A tryptophan on a β-strand was the most distinctive residue of the binding site on pyridoxamine 5-phosphate oxidase from Methanomicrobiales. Its broad indole ring lay among aliphatic side chains, with helices rich in lysine and glutamate nearby. Variants of a 90-residue minibinder were compared against this site, each carrying one mutation in the best design so far, called the template. All structures and binding outcomes were computer predictions, based on a model's assessment of the interface, and none was measured.

Target sequence: MVQIDQKLKDAIAEVKILPLATASKNGIPNVVPMGSIWVIDEETIWIADNFMKKTLENVLENPHAALYVWSQGVGGCIQLKCDVTVEQSGENVEKMRGILHETKPNLSGKSLLILKVKEIYECAPGPKAGELLD

Starting binder sequence: GTRDENGDFQVDIQIFPFYSAKPGSLVAFVLVKDGDRKHFLAVILPPGEEERQKRRILAKIKKRLGLSENHEALVRAEIDRAFAAYRAAQ

Predicted starting complex, target first:
Amino acid sequence: MVQIDQKLKDAIAEVKILPLATASKNGIPNVVPMGSIWVIDEETIWIADNFMKKTLENVLENPHAALYVWSQGVGGCIQLKCDVTVEQSGENVEKMRGILHETKPNLSGKSLLILKVKEIYECAPGPKAGELLD
Amino acid sequence: GTRDENGDFQVDIQIFPFYSAKPGSLVAFVLVKDGDRKHFLAVILPPGEEERQKRRILAKIKKRLGLSENHEALVRAEIDRAFAAYRAAQ
């Protein structure tokens, strides 16, 4: 089972803004920067929906996302392929808002995107680009 | 009833590693039930001495809620229990 190792946890925490890719059910892609991202455990990442429009529409009808991590701590570039669950109320949303409001009390956190990491790929240029990491 | 005389007060604290900050950071999720009211907050705990972390949790709860002397004692006891539970799970 794919797990987020300590190097990747550290890299995500250090990189403040990570691109998130989604697609409509018809395959039309969308890429936006995400700044409210937290690694929750070895396979789970939370993203707060503060201003999402197309991204939210996409994951509601096509629950998949790719998260892009560009950091020296992971050797340059890694892509995480994730399944997405959206929650708009409940204990997880309250926890997410609690974390969010510790540093950014004015952001809404209107939805929580729960990303379950399924695959991790090497994306740095070189002979291993595009390989599934073990 | 009045804030002083609402006798049904309960606090629950859970502590987890917090991977989205400096290595060694923790997060405390706090649920307080005070009569019919529920209060939920998260407290990000930088790495450091446990007593400093405990004081930070208490300060955040007091800032969100007015605490009587009796309620503060309950919160302090729950903070101690939550850290003991976290240590046992390590």

In the starting complex, a binder loop carrying Phe18, Tyr19 and Ser20 lay against the target strand that held the tryptophan, Trp38. The binder's sheet presented Phe29, Phe40, Ala42 and Ile44 to a target helix, along the stretch from Glu94 to Glu102, and binder Lys60 formed a salt bridge with Glu102.

Round 1 introduced Ser20Trp in the binder's loop, and computed binding went down sharply. The serine had rested against target Trp38 and made a hydrogen bond to the backbone of Val39, whereas the variant could not be placed reliably on the target. A residue so close to the target's main chain probably had no room for an indole ring.

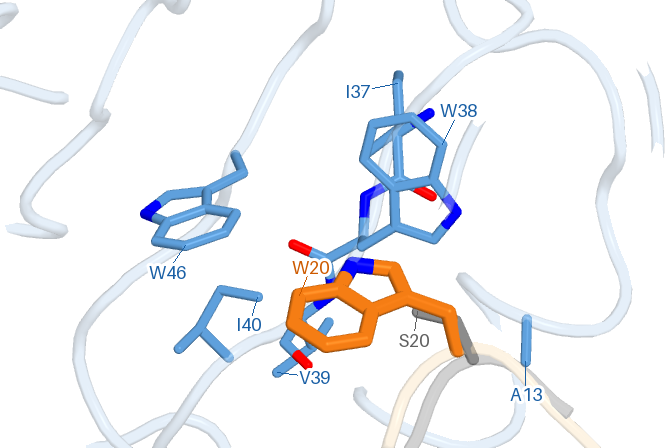
Ser20Trp, laid onto the template's pose, with the old side chain in gray, the new one in orange and target residues including Ile37, Trp38 and Val39 in blue. Here and below, any dashes link polar atoms that lie close in one sampled model; the text goes by what most predictions agree on, which may be fewer bonds.

Phe29Gln, on the binder's second strand, was strongly disfavored by the calculation in round 2. The phenyl ring had lain against target Lys95 and Ile99, and no dependable binding mode emerged without it. Lysine has a long hydrocarbon stem beneath its charge, so these residues plausibly offered a nonpolar surface that an amide covered poorly.

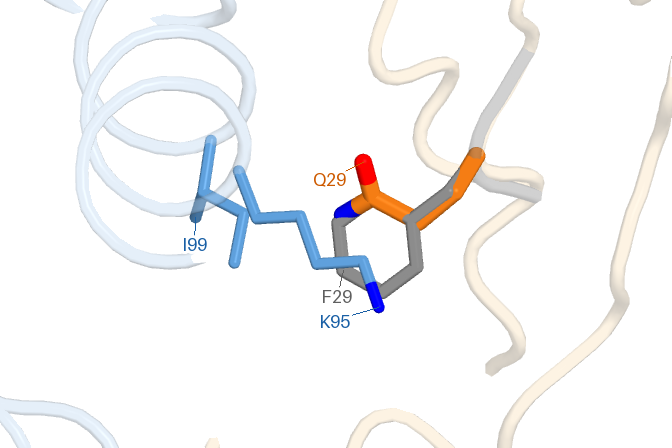
Phe29Gln, superimposed on the template's pose, beside target Lys95 and Ile99.

In round 3, the predicted effect of Ser20Met was strongly negative. The serine's fit against target Trp38 and Val39 gave way to an uncertain arrangement of the two proteins. Methionine is slimmer and more flexible than tryptophan, so the similar result suggested that this loop position needed a small side chain, a polar one, or both.

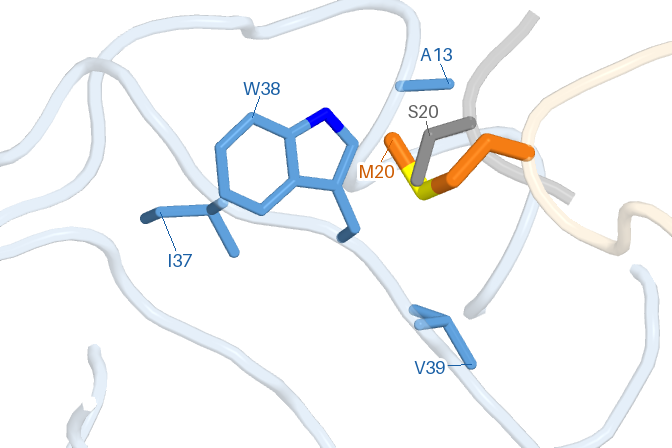
Ser20Met with target Ala13, Ile37, Trp38 and Val39.

Round 4 made the loop mutation Tyr19Val, which was computed to be highly unfavorable. Tyrosine had reached from Lys9, on a target helix, to Val39 and Ile40 on the strand, and the valine variant had no well-defined position on the target. Valine is hydrophobic, but it was probably too short to span that surface.

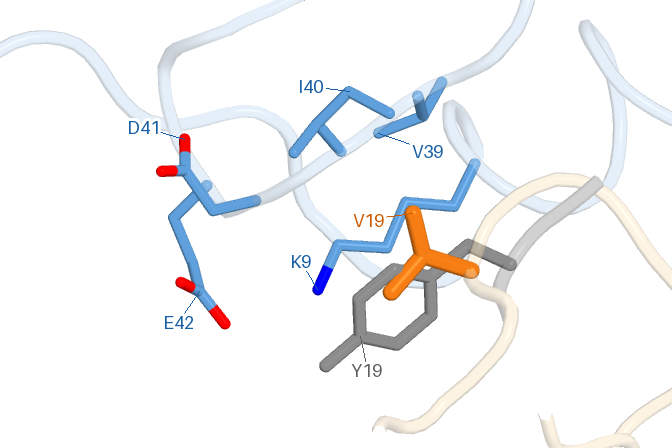
Tyr19Val, overlaid on the template's pose, near target Lys9 and Val39 through Glu42.

With Phe40Pro, on the binder's third strand, computed binding went down in round 5. The ring had leaned on target Glu94 and Lys95, while the proline variant gave no trustworthy complex. Proline lacks a backbone amide hydrogen and fits poorly in most strands, so it may have distorted the sheet facing the target helix.

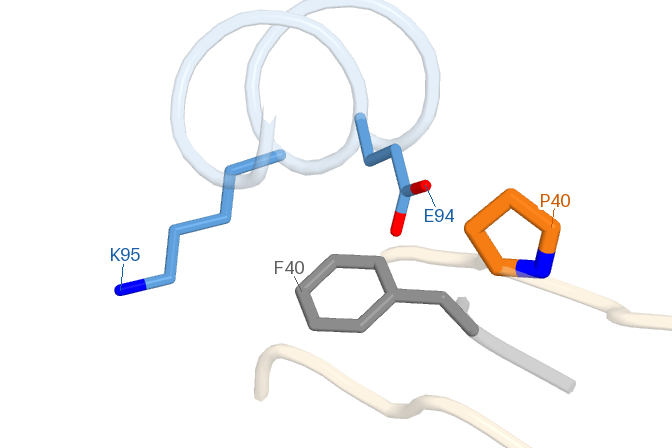
Phe40Pro opposite target Glu94 and Lys95.

Round 6 tried Phe40Ser at the same position, and computed binding went up. Where phenylalanine had covered target Glu94 and Lys95, serine only grazed Glu94. A small hydroxyl group may have suited the neighboring carboxylate better than a ring that screened it from water. The result also suggested that proline's penalty had come from its backbone and not from removal of the ring. The Ser40 variant became the template.

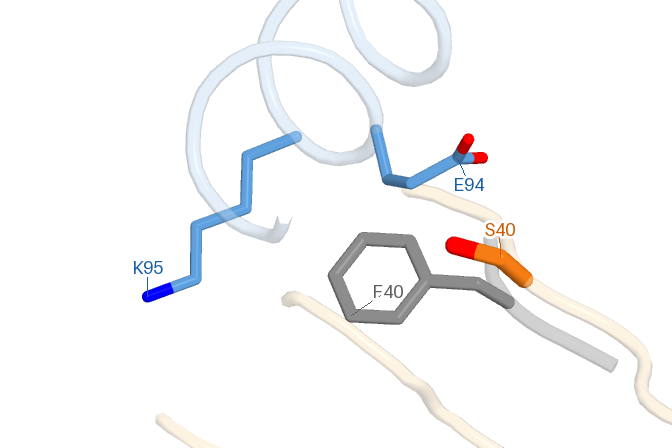
Phe40Ser opposite target Glu94 and Lys95.

Ala42Arg, farther along the third strand, had a large negative predicted effect in round 7. Alanine had nestled against target Gly98 and Ile99, but with arginine the binder's placement became doubtful. A glycine lets a partner come very close to a helix, and a space that fitted a methyl group probably could not take a long, charged chain.

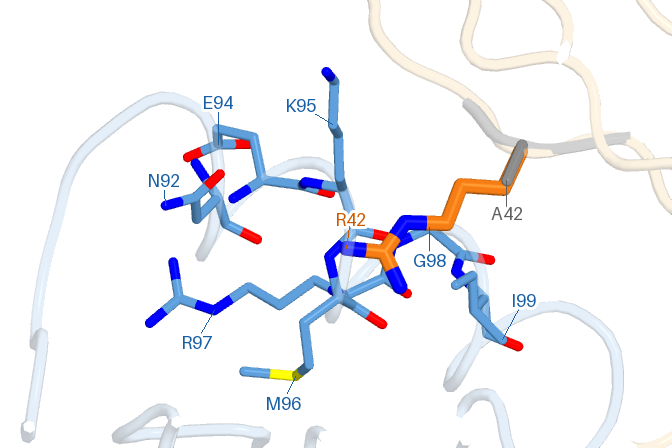
Ala42Arg, laid onto the template's pose, with target residues including Lys95, Gly98 and Ile99.

Round 8 returned to the loop with Tyr19Asn, which the calculation heavily disfavored. No reliable complex was obtained to show what replaced the tyrosine's contacts with target Lys9, Val39 and Ile40. Asparagine can form hydrogen bonds, but it presumably offered too little nonpolar surface for these partners.

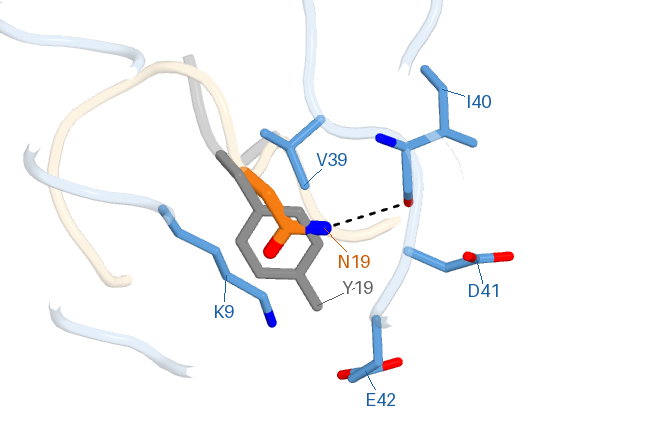
Tyr19Asn near target Lys9, Val39, Ile40, Asp41 and Glu42.

Tyr19Ser followed in round 9, and computed binding fell steeply. Once more the ring that had met target Lys9, Val39 and Ile40 was gone, and the binding geometry was unresolved. Serine retained a hydroxyl group but held it close to the backbone, which pointed to tyrosine's reach and flat face as the missing features.

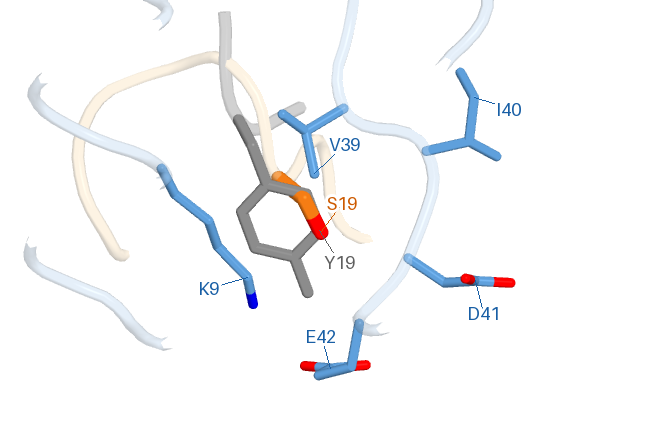
Tyr19Ser with target Lys9 and the stretch from Val39 to Glu42.

In round 10, the neighboring loop mutation Phe18Asn was computed to be very unfavorable. Phenylalanine had touched both Trp38 on the target strand and Ile99 on the helix, and the variant found no convincing seat on the target. A short amide was unlikely to bridge those hydrophobic side chains as the ring had.

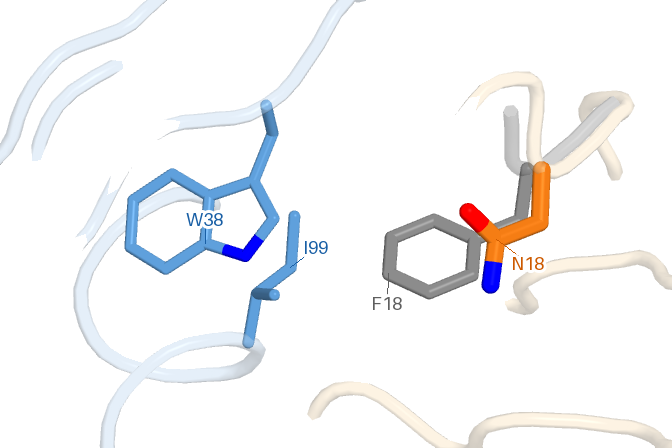
Phe18Asn, superimposed on the template's pose, with target Trp38 and Ile99.

Round 11 placed Phe16Gln on the binder's first strand, and the predicted effect was positive. Phenylalanine had made only glancing contact with target Lys95, and glutamine merely brushed Ile40, so the contacts did not explain the gain. A polar residue may simply have been better suited to the rim of the interface. Gln16 was carried forward with Ser40.

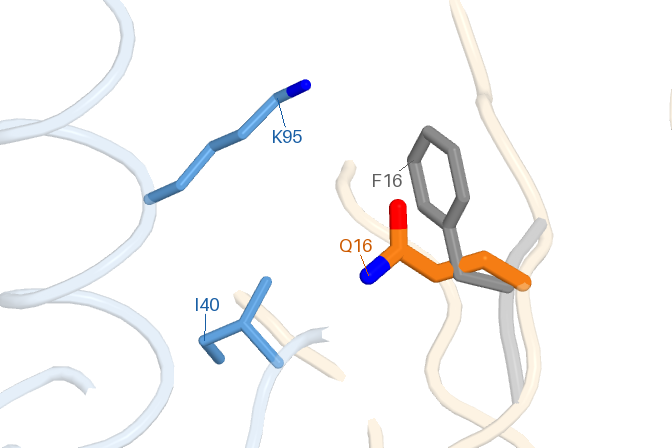
Phe16Gln with target Ile40 and Lys95.

Leu31Phe, on the second strand, was favored by the calculation in round 12. Leucine had made no persistent contact with the target, whereas phenylalanine lay against Glu91 and Lys95. Binder Ser40 also gained a hydrogen bond to target Glu94. The longer, flatter side chain probably reached the hydrocarbon stems of the charged residues and may have helped the sheet settle on the helix. Phe31 joined the template.

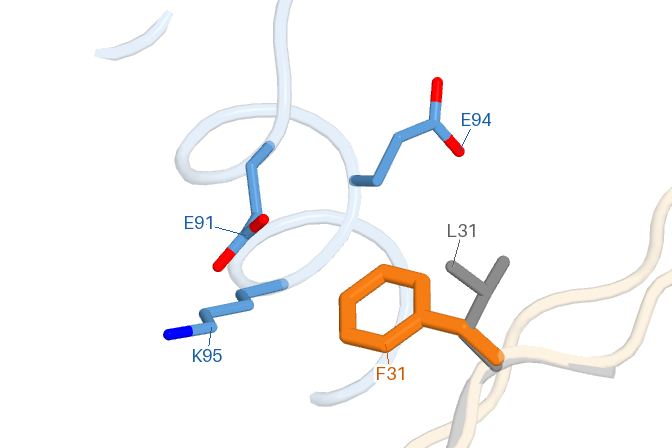
Leu31Phe facing target Glu91, Glu94 and Lys95.

Round 13 repeated Tyr19Asn on this updated template, and computed binding dropped markedly. By then the tyrosine lay against target Asp41 as well as Lys9, Val39 and Ile40, and it formed a hydrogen bond with Glu42. Asparagine stayed in touch with Lys9 and Val39 and hydrogen-bonded to the backbone of Ile40, but it lost Asp41 and Glu42. The new bond apparently could not make up for the ring's wider coverage.

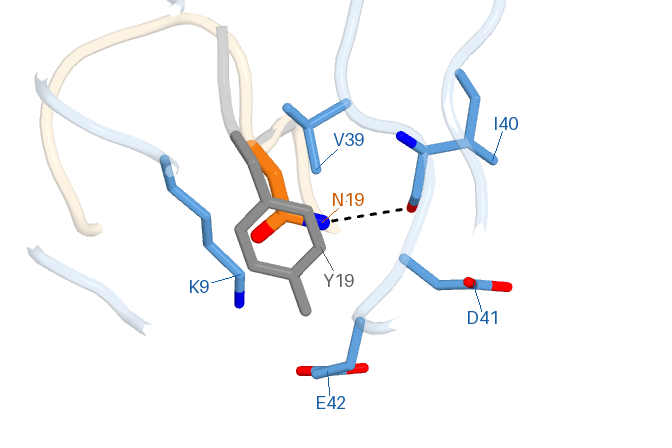
Tyr19Asn among target Lys9, Val39, Ile40, Asp41 and Glu42.

Phe29Gln was also tried again, in round 14, with a strongly negative predicted effect. Removing the ring from target Lys95 and Ile99 again left the complex poorly defined. Although binder Phe31 now shared the contact with Lys95, it did not reach Ile99 and seemed unable to stand in for its neighbor.

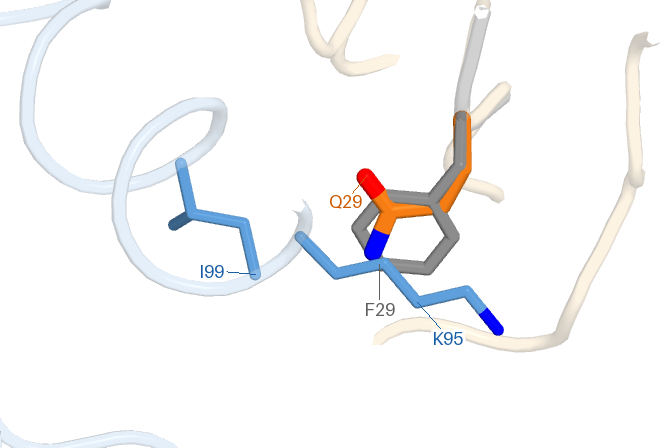
Phe29Gln, overlaid on the template's pose, next to target Lys95 and Ile99.

In round 15, the calculation strongly disfavored Tyr19Glu. Glutamate formed a salt bridge with target Lys9 and still touched Val39 and Ile40. However, the Asp41 contact was lost, and a negative charge now sat near Glu42, the tyrosine's former hydrogen-bond partner. Repulsion may have added to the cost, but neutral replacements had also fared badly, so loss of the ring was the likeliest common cause.

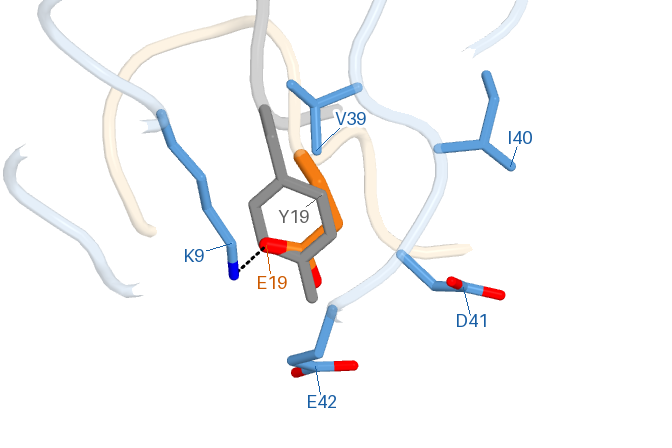
Tyr19Glu with target Lys9, Val39, Ile40, Asp41 and Glu42.

Round 16 introduced Asp8Glu in a binder loop and left computed binding essentially unchanged. Neither side chain engaged the target consistently, and an extra methylene group with the same charge would be expected to matter little there. The template kept Asp8.

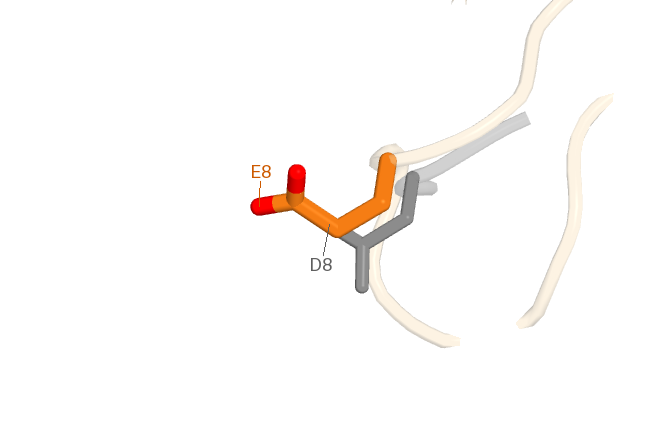
Asp8Glu, with no target residue near enough to be drawn.

The best design overall was the template from round 12, which combined Phe16Gln, Leu31Phe and Phe40Ser. Its computed binding was far more favorable than that of the starting binder, and its interface was predicted with confidence.

Final binder sequence: GTRDENGDFQVDIQIQPFYSAKPGSLVAFVFVKDGDRKHSLAVILPPGEEERQKRRILAKIKKRLGLSENHEALVRAEIDRAFAAYRAAQ

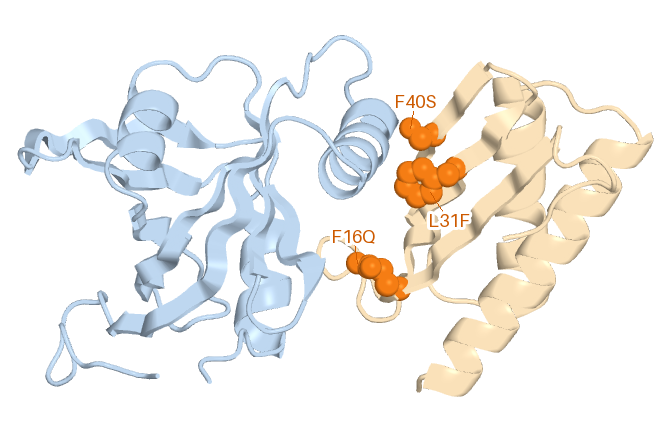
The whole final complex, with the target in pale blue, the binder in pale orange and the side chains that differ from the start as orange spheres.

Along the target strand, the predictions favored a binder loop with aromatic residues followed by a small polar one. Phe18 bridged target Trp38 and Ile99, Tyr19 stretched from target Lys9 across the strand to Glu42, and Ser20 sat beside Trp38 and bonded to the Val39 backbone. Along the target helix, they favored aromatic rings at binder positions 29 and 31, which together covered Glu91, Lys95 and Ile99, a small Ala42 opposite Gly98, and a polar Ser40 beside Glu94. Glutamine was preferred to phenylalanine at binder position 16, on the rim. Binder Gln14 hydrogen-bonded to target Glu91 and Lys95, and Lys60 paired with target Glu102, although neither binder position was varied.

The calculations argued against bulky side chains at binder positions 20 and 42, proline at position 40, and polar amides in place of the rings at positions 18 and 29. They also disfavored every smaller substitute tried for Tyr19, even those that brought a new hydrogen bond or salt bridge.